# Nanobody side chains at the surface of a TonB C-terminal domain

The target was a TonB C-terminal domain-containing protein from Candidatus Defluviicoccus seviourii. Its site centred on an exposed strand and a neighbouring loop rich in aromatic and basic residues.

Target sequence: MPRYPPAARRRGIEGKVVLDVLVSAEGQALSVEIARSSGSSLLDEAARETVGRWRFRPAMREEEVVQARATVPVQFSLIAHAP

Starting nanobody: QVQLVESGGGLVQPGGSLRLSCAASGSNFRSNNMGWYRQAPGKQRELVAHITPGGIEIYADSVKGRFTISRDNAKNTVYLQMNSLKPEDTAVYYCNEAAADGAIVLFGDSGGDSSWGQGTQVTVSS

Co-folded model of the target and the binder:
């Protein structure tokens, strides 16, 4: 299971990474590129690693599964939303 | 405010199935920006499945092919269909909203707080 990077958590670093993921017809992340950096290499690399392990429902074209790109925004948050 | 109510948990034998529901209410509900998380005793809360407004479904590798996330926008409800359950799936399951822009949130805080409901217990007994 991927985790919030400990060094980033101790330093209070939060941010948003936008990833461009090439998703195979089998639902695997064939490549994960950083489309928009969070400004932190700790968060950027954690996001790349995390998203690379996820499984996606494959894209469909005329009822056939196809390889496709997906934009995946990921946000690192140290505090859950209050009521 | 959005209120989330998880239901559908229970005790089931290995190989069994359960369907979890997450009903959302409130003036700011974003029915298609939901994720399911789980937390086993002594472990950190982990993402199980996520569904975006565009219908992209994302699953943890440990549950792929066995779990299916879906939504019913008319009922403001998100579901998690769990098949072929294993003892290692035993946990409290929580639903939570994604960020307002649909971003998947990775939380650094492993504890419960007011943005999480009480969850629903799933126990897979061998």
């Amino acid at each position: 299971m991927p985790r919030y990077p400990p060094a980033a958590r101790r330093r209070g670093i939060e941010g948003k990474v936008v990833l461009d993921v090439l998703v195979s017809a089998e639902g695997q992340a064939l490549s994960v590129e950083i489309a928009r950096s969070s400004g932190s290499s700790l968060l950027d690399e954690a996001a790349r690693e995390t998203v690379g392990r996820w499984r996606f429902r494959p894209a469909m074209r005329e009822e056939e599964v196809v390889q496709a790109r997906a934009t995946v925004p990921v946000q690192f948050s140290l505090i859950a939303h209050a009521p | 405010q959005v209120q989330l109510v998880e239901s559908g948990g229970g005790l089931v034998q290995p190989g069994g199935s359960l369907r979890l529901s997450c009903a959302a209410s409130g003036s700011n509900f974003r029915s298609n920006n939901m994720g399911w998380y789980r937390q086993a005793p002594g472990k950190q809360r982990e993402l199980v499945a996520h569904i975006t407004p565009g219908g992209i479904e994302i699953y943890a590798d440990s549950v792929k092919g066995r779990f299916t996330i879906s939504r019913d926008n008319a009922k403001n409800t998100v579901y998690l269909q769990m098949n072929s359950l294993k003892p290692e799936d035993t946990a409290v399951y929580y639903c939570n909203e994604a960020a307002a822009d649909g971003a998947i949130v990775l939380f650094g805080d492993s504890g419960g707080d007011s943005s999480w409901g009480q969850g629903t217990q799933v126990t897979v007994s061998s």

All structures and binding effects here came from computation, and none was measured. Numbering is sequential along each chain, not an antibody scheme.

Initially, binder CDR3 paired with the target strand around P73–Q75, while CDR2 lay along target W54–R57. Each candidate was made from and compared with the template, the best design so far.

## The CDR3 strand and its flanks

Y59→M with F107→P greatly reduced predicted binding. Binder Y59 had made a backbone hydrogen bond to target R55, and F107 had grazed target Y4 and S77. The candidate could not be placed reliably. Proline may have distorted the strand, but the replacements were not separated.

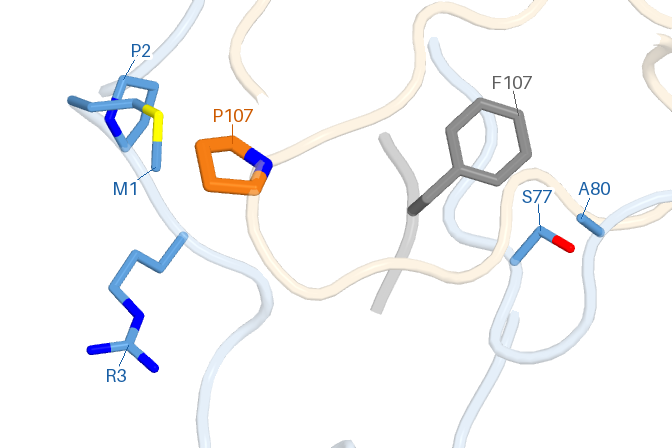
F107→P is overlaid on the earlier pose near target R3, S77 and A80, with the old side chain gray, the new one orange and target residues blue. In every panel, a dashed line is a polar contact in that particular model; the discussion ignores those that don't recur across predictions.

L106→I improved predicted binding. Leucine had rested against target W54, V74 and F76, with backbone bonding to Q75. Isoleucine traded W54 for T50, kept the rest and added backbone bonding to S77. Its β-branched side chain favors extended strands, which plausibly helped lengthen the pairing. This became the template.

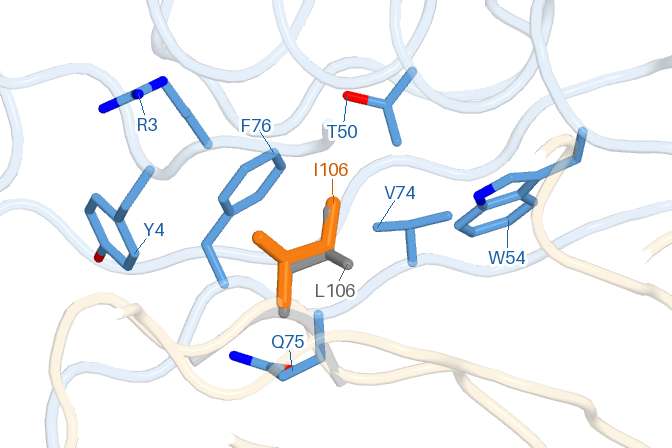
L106→I is shown among target T50, W54, V74 and F76.

With A99→M and G108→E, computed binding fell sharply. Binder A99 had lacked a consistent partner, whereas G108 had bonded to the backbone of target S77. No dependable pose emerged. Glutamate might have crowded a place suited to glycine, though methionine could also have been responsible.

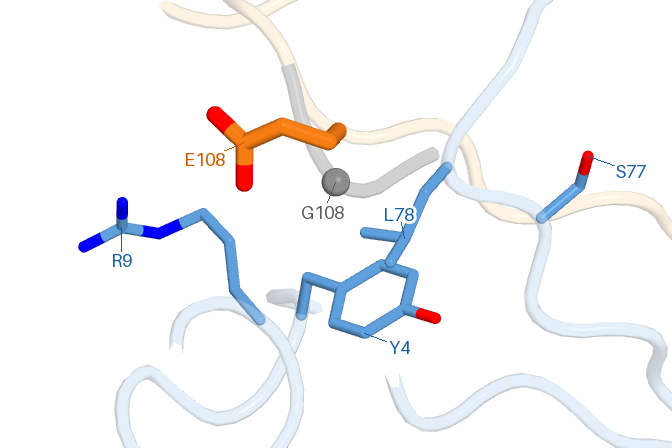
G108→E appears beside target Y4, R9, S77 and L78.

I106→L plus D113→S substantially underperformed in silico. Leucine touched target A47 and W54 instead of T50 and lost the S77 backbone bond, while serine gave up aspartate's contact with target I79. The binder shifted, bringing its F107 against target Y4. Leucine was already the less favored residue, but the size of the drop suggested that serine contributed.

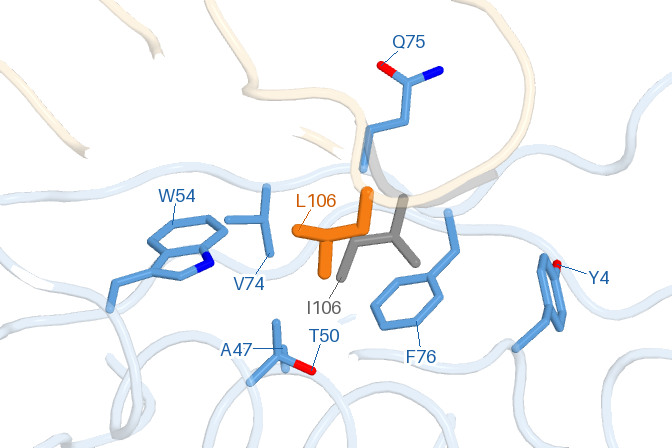
I106→L is drawn with target A47, T50, W54, V74 and F76.

## CDR2 and CDR3 facing the basic and aromatic residues

E57→K was predicted to be very harmful. Binder E57 had met target R57 through a salt bridge, side-chain packing and backbone bonding. Lysine put a positive charge opposite another, a likely reason that no trustworthy complex was obtained.

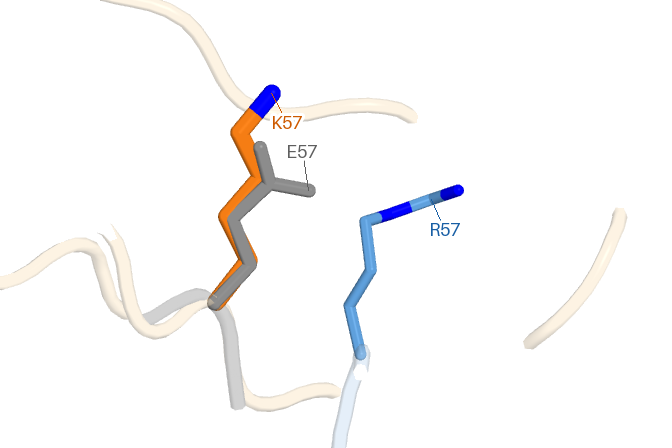
E57→K is shown with target R57.

For A103→D with D113→Y, predicted affinity was far lower. Binder A103 had nestled against target P73 and V74, and D113 against I79. The new binding mode was uncertain. Either a charge on that nonpolar patch or a bulky ring near the target's tail could have interfered.

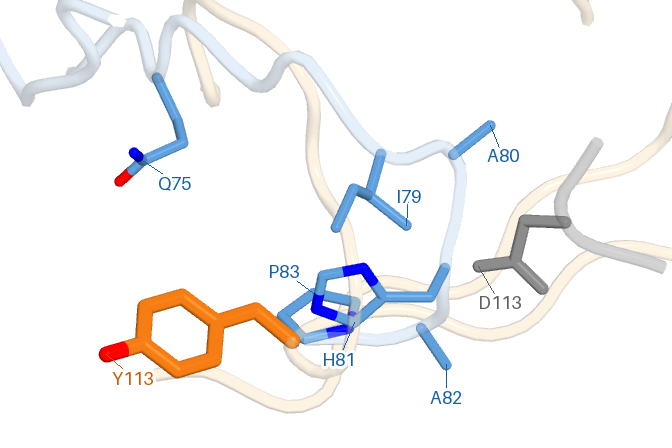
D113→Y is superimposed on the earlier pose near target I79, A80 and H81.

Combining E57→L and D101→L sent computed binding steeply down. The original acids had formed salt bridges with target R57 and K16, respectively. Leucine could supply neither, and the model settled on no convincing arrangement.

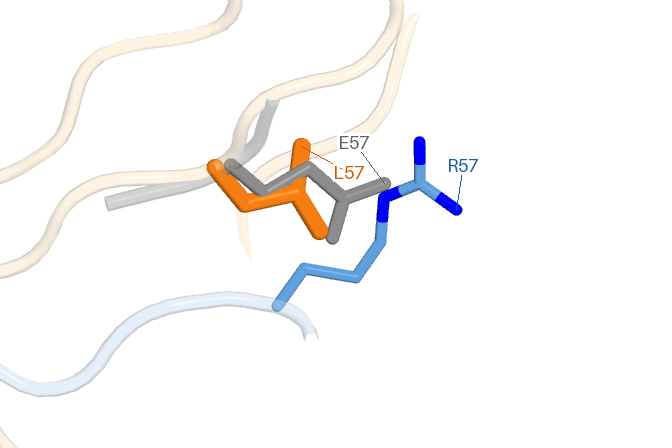
E57→L appears alongside target R57.

D101→Y alone also greatly reduced predicted binding. Aspartate had lain against target K16 and paired with its charge, whereas the tyrosine candidate had no reliable placement. Together with the leucine result, this suggested a need for a small acid here.

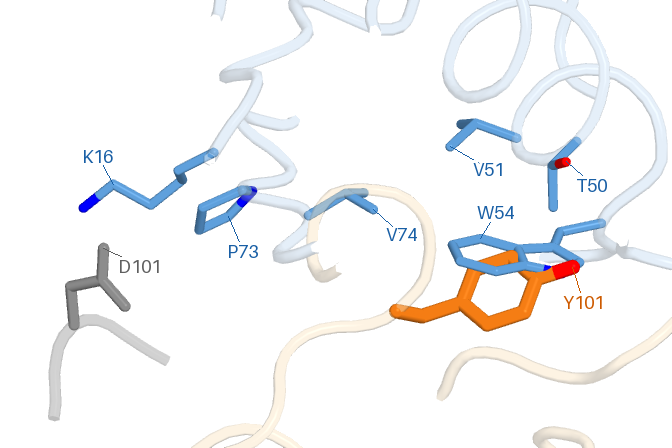
D101→Y is overlaid on the earlier pose near target K16, P73 and V74.

I58→L underperformed by a wide margin in silico. Binder I58 had sat against the rings of target W54 and F56. Leucine is equally large and similarly hydrophobic, yet the pose became uncertain. Branching probably mattered, either for fit or for CDR2 conformation.

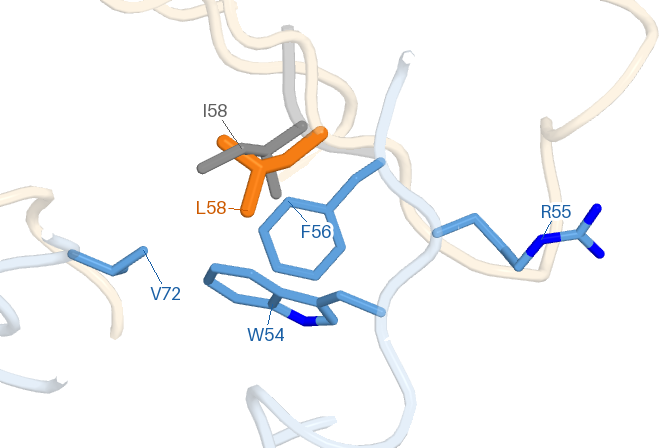
I58→L is drawn beside target W54, F56 and V72.

I58→E with D113→S was predicted to be strongly harmful. These replacements altered the binder's contacts with target W54 and F56 and with I79, leaving no credible pose. Glutamate seemed a poor match for an aromatic patch, although serine's share was unknown.

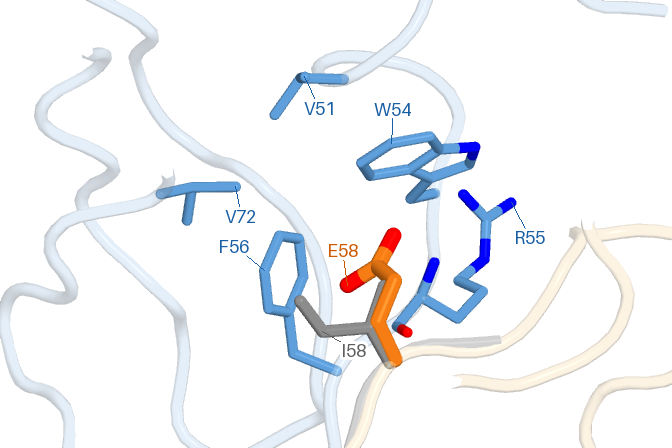
I58→E is superimposed on the earlier pose near target W54 and F56.

## The strand surface, the aromatic loop and the target's tail

Y59→Q together with V105→Y gave much higher predicted affinity. Glutamine kept the backbone bond to target R55. Valine had only brushed target Q75 and S77, whereas tyrosine lay against Q75.

Elsewhere, binder E46 gained a salt bridge to target R3, F107 settled against target S77, and binder D61 exchanged its R55 salt bridge for contact with target R53. The ring's broader coverage of the strand was a plausible cause, but neither replacement was isolated. Both entered the template.

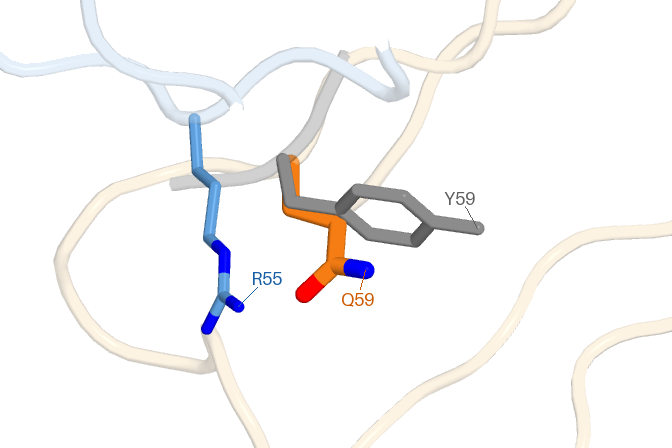
Y59→Q is shown next to target R55.

Y105→D and I106→V drove computed binding far down. Tyrosine had covered target Q75, and isoleucine had touched R3, T50, V74 and F76 while bonding along the strand. Neither smaller residue held a consistent contact. The binder moved, losing the E46 bridge to target R3 and F107's contacts with target S77 and I79. Valine is β-branched too, so branching evidently could not preserve the pairing in this combination.

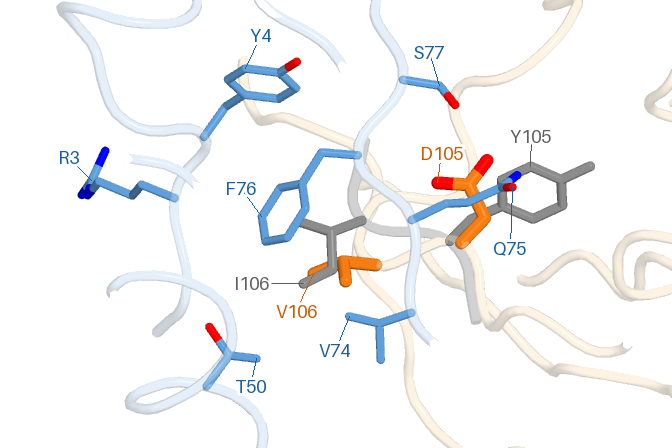
Y105→D and I106→V appear with target T50, V74, Q75 and F76.

Predicted binding was heavily reduced by I58→L with G111→D. Binder I58 had contacted target W54 and F56, while G111 had just reached A80. The complex could not be modelled with confidence. Leucine alone had done similar damage earlier, so little could be learned about aspartate.

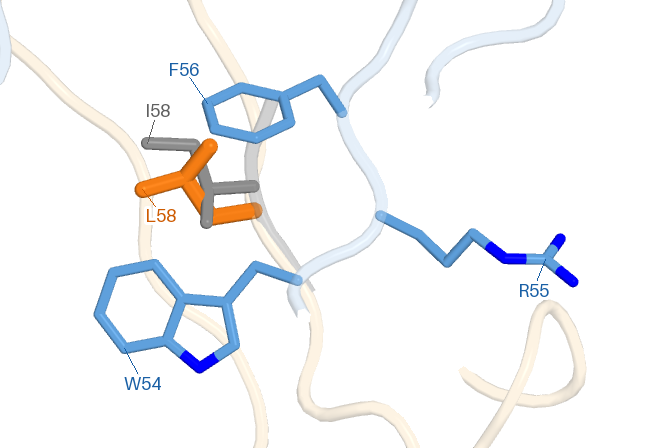
I58→L is drawn with target W54, R55 and F56.

A103→D paired with I106→F markedly underperformed in silico. Alanine had fitted against target P73, V74 and Q75, and isoleucine against R3, T50, V74 and F76. No reliable pose remained. Added charge, added bulk or both may have prised the strands apart.

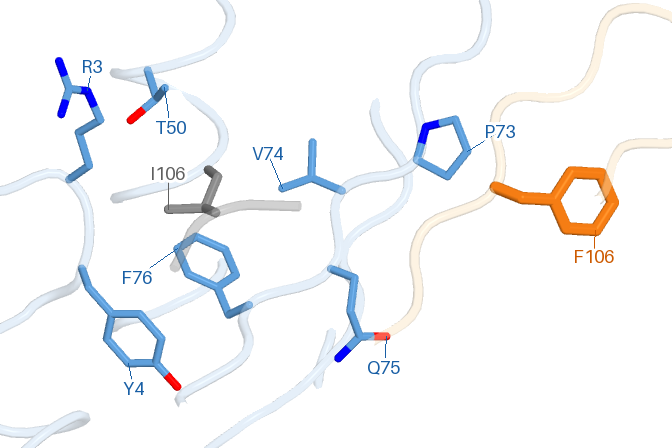
I106→F is overlaid on the earlier pose among target T50, V74 and F76.

D113→H made predicted affinity much lower. In this template, aspartate had touched target A80 and hydrogen-bonded to H81. Histidine found no lasting partner. Binder F107 also lost target I79 and D109 lost L78, although binder L4 reached target P83. Aspartate therefore seemed to help hold the target's tail alongside CDR3.

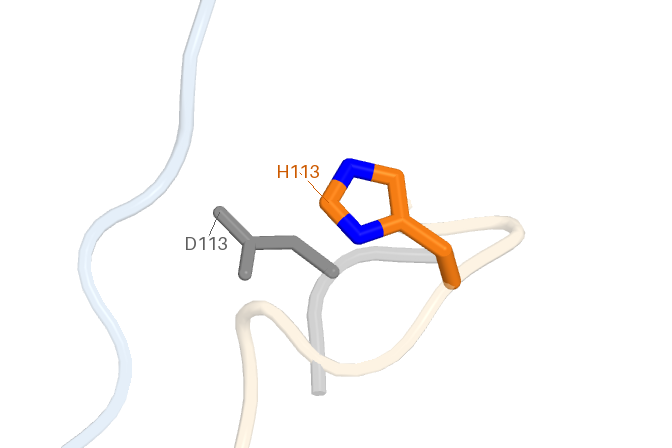
D113→H is shown with the old binder laid onto the new pose and no target residue near enough to draw.

## The R55 edge and the length of the CDR3 strand

Q59→Y with D109→R outperformed the template in silico. The restored tyrosine kept the backbone bond to target R55. Aspartate had only rested against target L78. Arginine kept that contact, bonded to L78 through the backbone, and reached target R9, lying against it and hydrogen-bonding to its backbone.

Binder I58 also gained target V72, and D61 left R53 to regain its R55 salt bridge, though binder K64 came close to that same positive charge. Arginine's reach and hydrogen-bond donors may have helped, but the credit belonged to the pair. Both were carried forward.

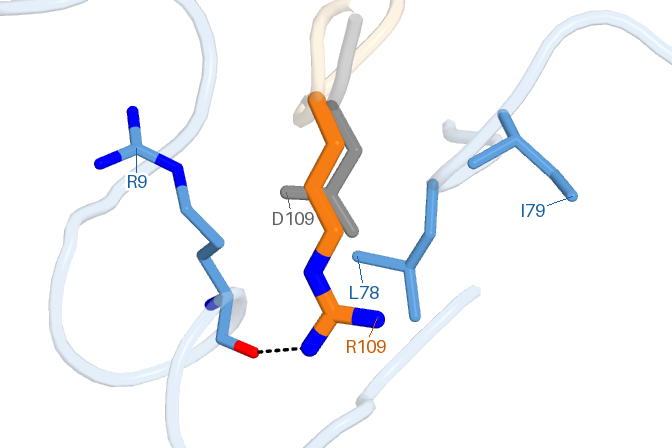
D109→R appears with target R9, L78 and I79.

Y59→F and Y105→L were together predicted to be very harmful. The backbone bond to target R55 and the contact with target Q75 both survived, so the direct contacts did not explain the drop. Further away, binder E46 lost its bridge to target R3, F107 lost S77, and G108 lost its backbone bond to L78. One or both tyrosines may have supported the wider arrangement.

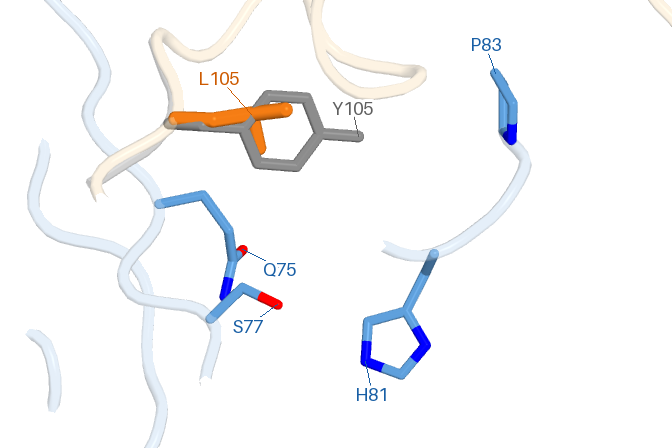
Y105→L is drawn near target Q75, S77 and H81.

With Y59→H and Y105→D, computed binding went down steeply. Histidine retained the backbone bond to target R55, but aspartate merely skimmed target Q75 and S77. The pose shifted, binder E46 and I106 both lost target R3, and I106 lost its S77 bond. This fitted a preference for a broad ring at 105, without excluding an effect of histidine.

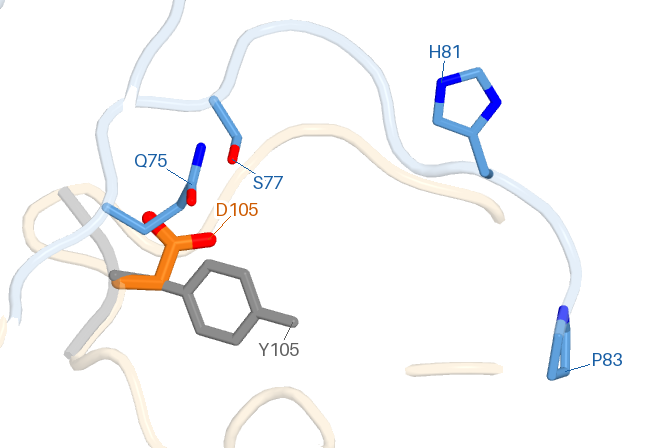
Y105→D is shown near target Q75, S77 and H81.

I106→F on its own greatly reduced predicted binding. Phenylalanine kept target T50, V74 and F76 and the backbone bonds to Q75 and S77, but exchanged R3 for W54. The binder shifted, losing the salt bridges from its E46 and D61 and the contact between I58 and target V72. The larger ring apparently fitted locally at the expense of the surrounding interface.

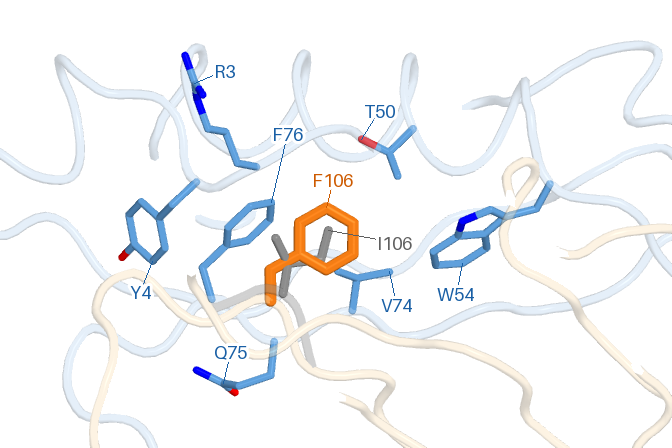
I106→F appears among target R3, T50, W54, V74 and F76.

## What the predictions favored across the interface

The best design was the template produced by Q59→Y and D109→R. It differed from the start by V105→Y, L106→I and D109→R, and had a confidently modelled interface and much higher predicted affinity.

Final nanobody: QVQLVESGGGLVQPGGSLRLSCAASGSNFRSNNMGWYRQAPGKQRELVAHITPGGIEIYADSVKGRFTISRDNAKNTVYLQMNSLKPEDTAVYYCNEAAADGAIYIFGRSGGDSSWGQGTQVTVSS

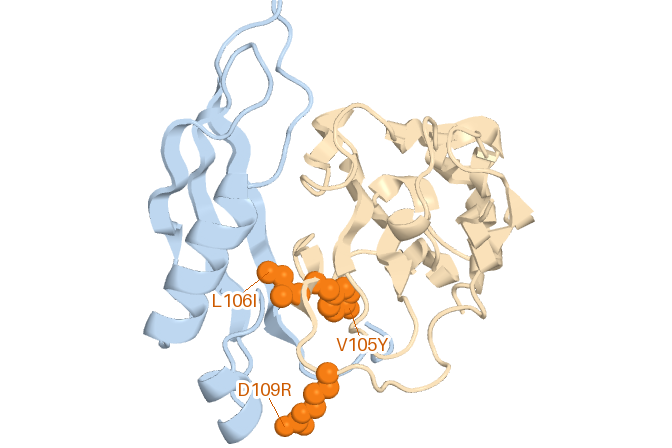
The final complex is shown with the target pale blue, the binder pale orange and side chains that differ from the start as orange spheres.

The predictions favored a CDR3 backbone paired along target P73–A80. Isoleucine suited binder position 106, against target T50, V74 and F76, better than leucine or phenylalanine. Tyrosine at 105 over target Q75 and arginine at 109 beside target R9 and L78 were also favored, though each arrived with a second replacement.

Around that strand, the models preferred binder I58 against target W54 and F56, acidic E57 and D101 opposite target R57 and K16, and D113 near target H81. Binder E46 and D61 supplied further salt bridges to target R3 and R55. Position 59 bonded through its backbone, and its side-chain preference remained unresolved.

The predictions argued against replacing the acids at 57, 101 and 113, or treating leucine and isoleucine as interchangeable. More tentatively, from paired replacements, they discouraged proline at 107, smaller side chains at 105, and acids at 103, 108 or the hydrophobic position 58.